# An antibody Fv against a bacterial ribosomal subunit interface protein

The target is a bacterial ribosomal subunit interface protein.

Target sequence: MQVQINTDKNIKGGVPLSNHVQALLETRLHRYRDRLTRIEAHLSDENGHKSGSGGDDKRCVMEARPRGLHPLAVTHVAGNLDQALTGACEKLERLLESTLSQLDDPRGKPLENFD

Starting Fv, with heavy (HC) and light (LC) chains each numbered sequentially: VH: QVQLVQSGAEVKKPGSSVKVSCKASGGSLSNYYMGWVRQAPGQGLEWVGSVLVDIGKPNYARKFQGRVTITADKSSNIAYMELTSLRFEDTAVYYCARSITRTLDDIIYSLYYGYGVWGQGTTVTVSS VL: QSALTQPPSASGSPGQSVTISCTGTYNDVRNLKYVSWYQQHAGKVPKLMIFEVKKRPSGVPDRFSGSKSGNTASLTVSGLQAEDEADYYCSSEVSGSGYYVFGGGTKLTVL

In silico complex, binder last:
């Protein structure tokens, strides 16, 4: 399972951030390591000051590439980078479990919603 | 409502390149896949590729691998497709399209398929 | 040669039902649960009518329905109307690679 991390220019990155994100993903998504070819994460500062909560301005987008399936992508916004990362990772875990179990046993279909 | 407005028609010579733009208004490209689909005169639809806007890494149909570059700029809300080494058979209308989303409980996630919003198309004519 | 085969044409009279087929290769049957259908009137942009085999986007009338059996997906247009005359394309993921393909299209004529 290959992990790639990118950041917006408003977020200072580097080896420490990349190592932290890689460790988080390898730990939290360990059970999917043989089901995924790649995970990409993108961190940005969205200036979430438009919300009534204030301070929810860090965004993490994650795209997973399961073997034999189309890509899956999730987004989480939070008050700091660690929360954005953790929240996105938790969403991705839930989506992977639902999607991959649906391929094995289609009785567990996701809830339906349209644009 | 989201609208996708594409750049104007292009007339190109074989061996040259074309870059088509696709600007969204009334909605964001963030959290969406932007796809490109072409249609040669009198022919059916052909998928060229797509990109998840926030990540910026595209996926291309095999026949276009090495000749196409699909990008998106979420700050300007514009997606791009560039096709190089143009051939006569690249003459077509090129559409951009924005994917739909799905919901799992409280998770809204982007789909790689199902294009719900389409640009008006850009005619690219390759002639000598 | 598309990995998705559609009949080149179909026809029906007003008020009748017409079914358009979309047949995948052997391996595409597993991926047909993400089949989409698009309508394209002459000179117009495509419009998404069905996704995930049978789901309709908002604003698509319920006389358009989708189904799947084996390696064949189907679009049924019931209560056929003159404005249903158009080209119809199925699409699907190929082998889970993130590549998509369209069927060759079916010209629906309303008699």
């Amino acid at each position: 399972m290959q992990v790639q991390i990118n950041t917006d220019k408003n977020i200072k990155g580097g080896v420490p951030l990349s190592n932290h994100v890689q460790a988080l993903l390898e730990t939290r998504l360990h059970r999917y390591r043989d089901r995924l070819t790649r995970i990409e994460a993108h961190l940005s500062d969205e200036n979430g000051h438009k919300s009534g909560s204030g301070g929810d301005d860090k965004r993490c987008v994650m795209e997973a590439r399961p073997r034999g399936l189309h890509p899956l992508a999730v987004t989480h916004v939070a008050g700091n980078l660690d929360q954005a990362l953790t929240g996105a990772c938790e969403k991705l875990e839930r989506l992977l479990e639902s999607t991959l179990s649906q391929l094995d046993d289609p009785r567990g279909k996701p809830l339906e919603n349209f644009d | 409502q989201v609208q996708l407005v594409q750049s104007g028609a292009e007339v190109k010579k074989p061996g040259s390149s074309v870059k088509v733009s696709c600007k969204a208004s009334g909605g964001s490209l963030s959290n969406y896949y932007m796809g490109w689909v072409r249609q040669a005169p009198g022919q059916g639809l052909e998928w060229v590729g797509s990109v998840l806007v926030d990540i910026g890494k595209p996926n291309y149909a095999r026949k276009f691998q090495g000749r196409v570059t699909i990008t998106a700029d979420k700050s300007s809300n514009i997606a791009y497709m560039e096709l190089t080494s143009l051939r006569f058979e690249d003459t077509a209308v090129y559409y951009c399209a924005r994917s739909i989303t799905r919901t799992l409980d409280d998770i809204i996630y982007s789909l790689y398929y199902g294009y719900g919003v389409w640009g008006q198309g850009t005619t690219v004519t390759v002639s000598s | 040669q598309s990995a998705l085969t559609q009949p080149p044409s179909a026809s029906g009279s007003p008020g009748q039902s017409v079914t358009i087929s979309c047949t995948g290769t052997y391996n595409d049957v597993r991926n047909l649960k993400y089949v989409s259908w698009y309508q394209q009137h002459a000179g117009k942009v495509p419009k998404l009518m069905i996704f995930e085999v049978k789901k309709r986007p908002s604003g698509v009338p319920d006389r358009f329905s989708g189904s799947k059996s084996g390696n064949t997906a189907s679009l049924t247009v019931s209560g056929l109307q003159a404005e249903d005359e158009a080209d119809y394309y199925c699409s699907s993921e190929v082998s889970g690679s993130g590549y998509y393909v369209f069927g060759g299209g079916t010209k629906l004529t309303v008699l």

All structures and effects on binding described here come from computation, not experiment.

## Round 1

Carrying HC Asn31 to Arg, the complex is predicted to be less stable than with the incumbent, our starting design. This CDR-H1 asparagine hydrogen-bonds to target Arg59 and Thr75 and rests against the threonine. The variant has no reliable pose, but a long cation beside Arg59 plausibly brings repulsion. Asn31 stays.

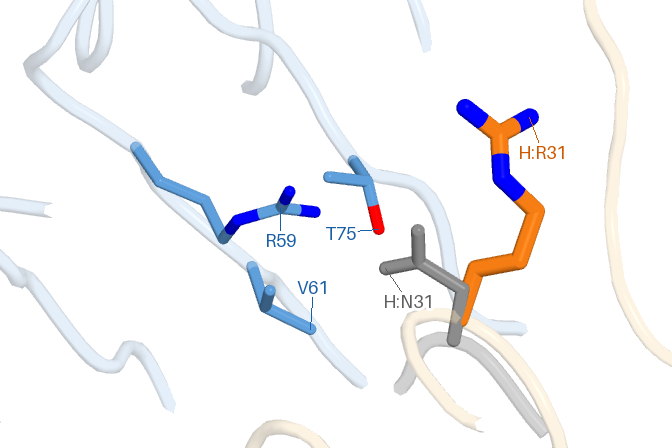
HC Asn31 to Arg near target Arg59, Val61 and Thr75, with the old side chain gray, the new one orange and the target blue. Only one of the repeated predictions is pictured each time, with dashes for its possible hydrogen bonds; the text follows the consensus of the predictions, so the two can differ.

## Round 2

With HC Thr101 to Val and HC Leu104 to Phe, both in CDR-H3, predicted binding gets worse. Thr101 hydrogen-bonds to target Asp115 through backbone and side chain, while Leu104 lies against target Leu95 and Ser98. Valine lacks the hydroxyl and phenylalanine may be too bulky, but without a dependable model we cannot apportion blame. Neither is kept.

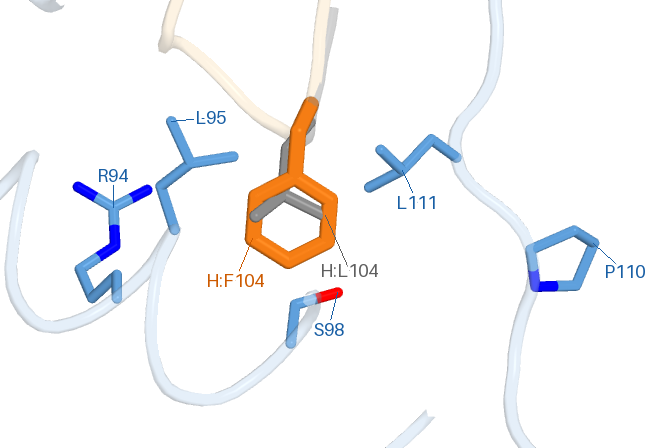
HC Leu104 to Phe near target Arg94, Leu95 and Ser98.

## Round 3

Together, HC Arg102 to Asn and HC Ile107 to Trp probably leave the Fv binding far less tightly. In CDR-H3, Arg102 only grazes target residues 111 to 113, whereas Ile107 packs against target Lys91 and Arg94. The variant cannot be placed with confidence. An indole may not fit there, or the arginine's charge may matter near the acidic tail. Both are dropped.

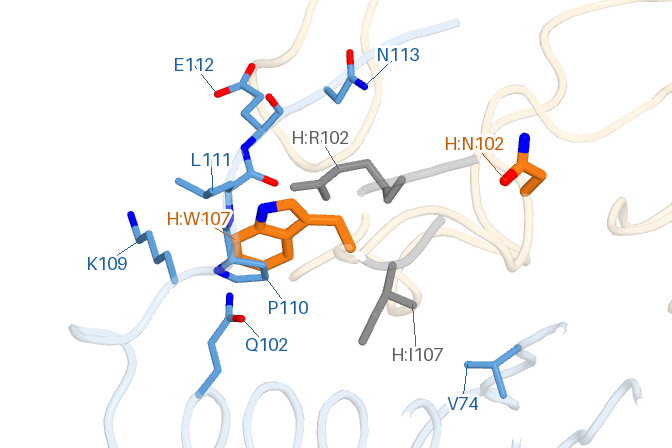
HC Ile107 to Trp and HC Arg102 to Asn, overlaid on the earlier pose, with target Val74, Gln102 and Lys109 through Asn113.

## Round 4

Swap in HC Leu52 to Arg and LC Lys33 to Phe, and we get a much weaker predicted binder. Leu52, in CDR-H2, sits on target Glu63 and Ala73; Lys33, in CDR-L1, leans on target Leu103. Arginine might seem a natural partner for Glu63, yet no convincing pose emerges. Burying a charge at a packing site may be costly, though the LC change could also be responsible. The incumbent stands.

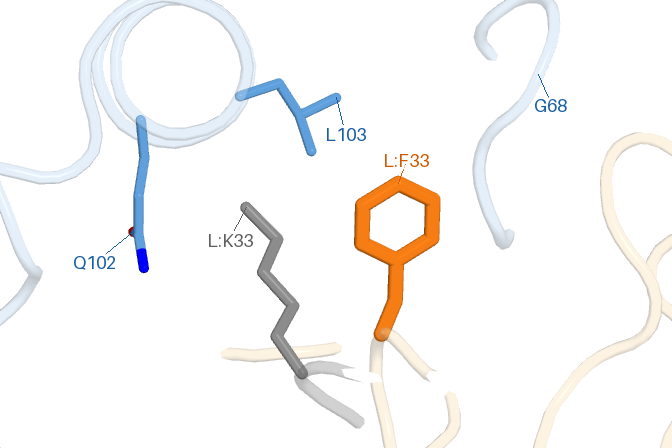
LC Lys33 to Phe, overlaid on the earlier pose, near target Gly68, Gln102 and Leu103.

## Round 5

With HC Leu52 to Val alone, the modelled complex appears far less stable than the incumbent's. Its geometry is uncertain, but valine is shorter and branches earlier, so it likely fails to reach target Glu63 and Ala73. Hydrophobicity by itself seems insufficient here, and we keep leucine.

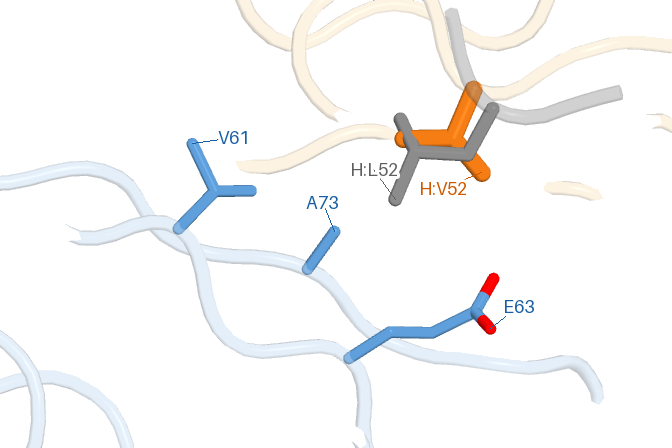
HC Leu52 to Val facing target Val61, Glu63 and Ala73.

## Round 6

As for HC Ile108 to Ala, computed binding gets worse. This CDR-H3 isoleucine makes no consistent target contact, and the variant has no trustworthy pose, so contacts do not explain the loss. Ile108 stays.

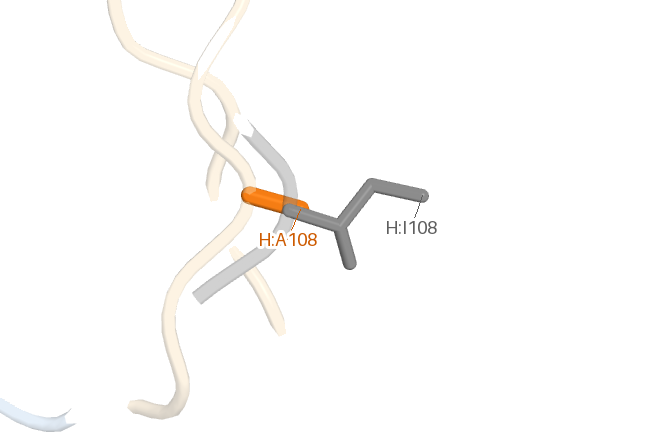
HC Ile108 to Ala, with no target residue close enough to show.

## Round 7

HC Tyr112 to Phe probably leaves the Fv binding about as tightly as the incumbent. Either ring at this CDR-H3 position packs against target Pro71, suggesting that the hydroxyl contributes little in this pose. The substitution is not adopted.

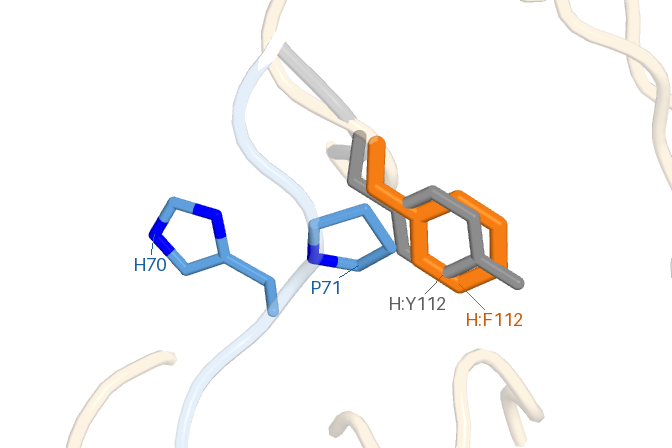
HC Tyr112 to Phe beside target His70 and Pro71.

## Round 8

Put in HC Asp105 to Pro and the Fv ends up a weaker binder in the prediction. The aspartate only brushes target Arg94. Proline removes the charge and restricts the CDR-H3 backbone, either of which might hurt, but the variant's pose is too uncertain to tell. We retain Asp105.

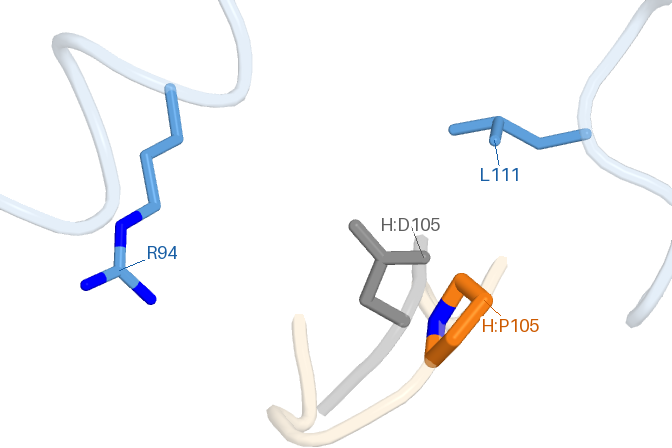
HC Asp105 to Pro near target Arg94 and Leu111.

## Round 9

Carrying HC Ile108 to Ala and HC Ser110 to Tyr, the complex is predicted to be more stable than with the incumbent. Where Ser110 scarcely reached target Ala73, the tyrosine packs against target His70, Leu72 and Thr99 and hydrogen-bonds to Thr99. Ala108 lightly touches target Ala73, Val74 and Leu95.

The pose shifts. HC Ile107 gains a main-chain hydrogen bond with target Thr75, HC Ile55 a backbone-mediated bond with target His42, and HC Tyr33 packing on target Pro71. Lost are the HC Asn31 bond to target Thr75, the HC Lys74 salt bridge to target Glu46, and HC Leu104 packing on target Leu95.

Since Ala108 alone was unfavorable, the tyrosine appears to make the difference, its ring and hydroxyl suiting a mixed apolar and polar site. Whether the alanine helps accommodate it is untested. Both go forward in the new incumbent.

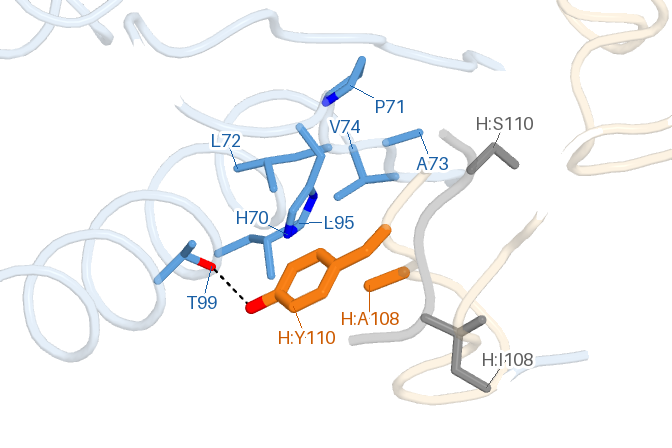
HC Ser110 to Tyr and HC Ile108 to Ala, with the earlier binder overlaid on the new pose, among target His70 through Val74, Leu95 and Thr99.

## Round 10

Now, with HC Ile107 to Lys and LC Gly98 to Asn, predicted binding improves. Lys107 preserves the main-chain bond with target Thr75 and packs on that residue instead of target Lys91. In CDR-L3, glycine hardly met target Arg65, whereas asparagine lies against it and hydrogen-bonds to it, as suits an amide beside a guanidinium. Either substitution could supply the gain, and both are kept.

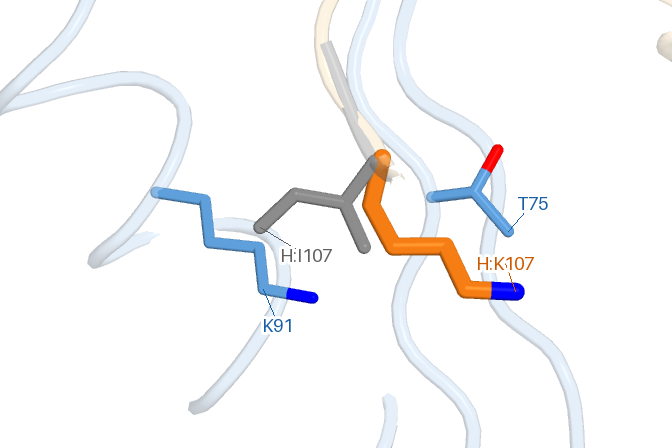
HC Ile107 to Lys near target Thr75 and Lys91.

## Round 11

HC Leu52 to Phe probably leaves the Fv binding more tightly than the incumbent. In the current pose, leucine packs only on target Glu63; phenylalanine covers target Ala73 as well, and HC Leu111 also settles onto Ala73. Taken with the earlier valine and arginine variants, this suggests a site that rewards a large, uncharged side chain. Phe52 is carried forward.

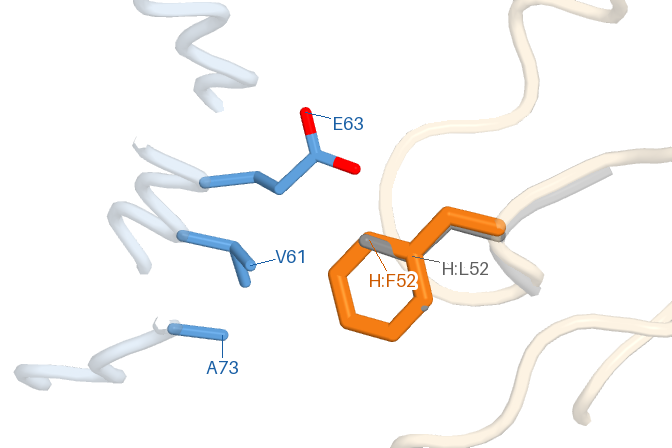
HC Leu52 to Phe over target Val61, Glu63 and Ala73.

## Round 12

Introduce HC Leu111 to Pro and HC Tyr113 to Gly, and the result is a far weaker predicted binder. Both CDR-H3 residues pack on target Pro71, and Leu111 also covers target Ala73 and forms a main-chain hydrogen bond with Pro71. No reliable pose survives. Proline has no amide hydrogen to donate and glycine no side chain to pack, so either could undo this contact. Both are rejected.

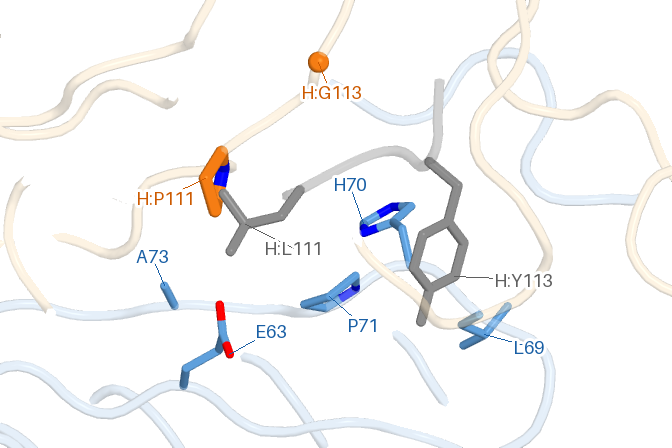
HC Leu111 to Pro and HC Tyr113 to Gly around target His70, Pro71 and Ala73.

## Round 13

With HC Tyr32 to His, HC Asp54 to Glu and HC Leu104 to Val, the modelled complex appears more stable than the incumbent's. In CDR-H1, His32 packs on target Asp115, which tyrosine merely skimmed. In CDR-H2, Glu54 keeps the contact with target Val61 and, presumably through its extra methylene, reaches a salt bridge with target Arg59. Val104 restores packing on target Leu95.

Meanwhile, HC Tyr33 loses a hydrogen bond to target Arg65, and HC Asp106 a salt bridge to target Lys91. The substitutions go forward together, their separate contributions unresolved.

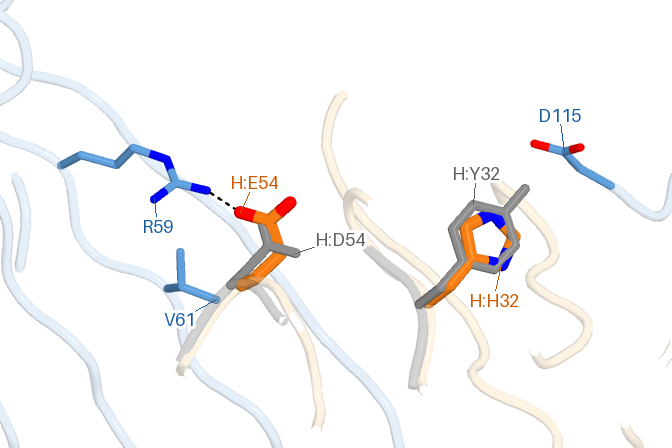
HC Asp54 to Glu and HC Tyr32 to His with target Arg59, Val61 and Asp115.

## Round 14

When it comes to LC Lys33 to Ser, computed binding stays about where it was. Both residues make only glancing contact with target Gly68, so this position seems peripheral in the current pose. Lysine is retained.

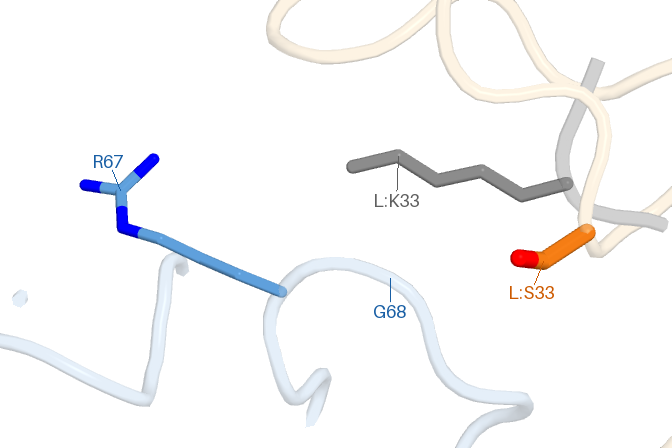
LC Lys33 to Ser near target Arg67 and Gly68.

## What this target wants

The best design is the round 13 incumbent, predicted to bind far better than the starting Fv and modelled with a confident interface.

Final sequence: VH: QVQLVQSGAEVKKPGSSVKVSCKASGGSLSNHYMGWVRQAPGQGLEWVGSVFVEIGKPNYARKFQGRVTITADKSSNIAYMELTSLRFEDTAVYYCARSITRTVDDKAYYLYYGYGVWGQGTTVTVSS VL: QSALTQPPSASGSPGQSVTISCTGTYNDVRNLKYVSWYQQHAGKVPKLMIFEVKKRPSGVPDRFSGSKSGNTASLTVSGLQAEDEADYYCSSEVSGSNYYVFGGGTKLTVL

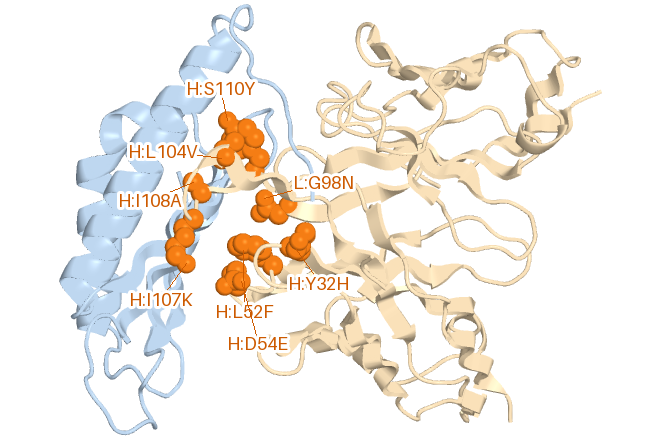
The final complex, with the target pale blue, the Fv pale orange and side chains that differ from the start as orange spheres.

The predictions favor a CDR-H3 that runs along the target like an added strand, with HC Lys107, Tyr109 and Leu111 making main-chain bonds to target Thr75, Ala73 and Pro71. They favor tyrosine at HC 110, reaching target Leu72 and Thr99, accompanied by compact apolar residues at HC 104 and 108 against target Leu95. HC 52 does best with a broad hydrophobic ring over target Glu63 and Ala73, while either tyrosine or phenylalanine served at HC 112 in the starting pose.

Around this core, the models favor complementary polar groups: glutamate at HC 54 for target Arg59 and an amide at LC 98 for target Arg65. The target's tail is held by HC Arg98 at Asp115, HC Arg102 and LC Lys55 at Glu112, and aromatic packing on Phe114.

The predictions argue against arginine at HC 31, valine at HC 52, proline at HC 105, and Ala108 without Tyr110 in the HC. With less certainty, because they were tested only in pairs, they also disfavor arginine at HC 52, bulky rings at HC 104 or 107, and removing the side chains of HC Thr101, Arg102, Leu111 or Tyr113.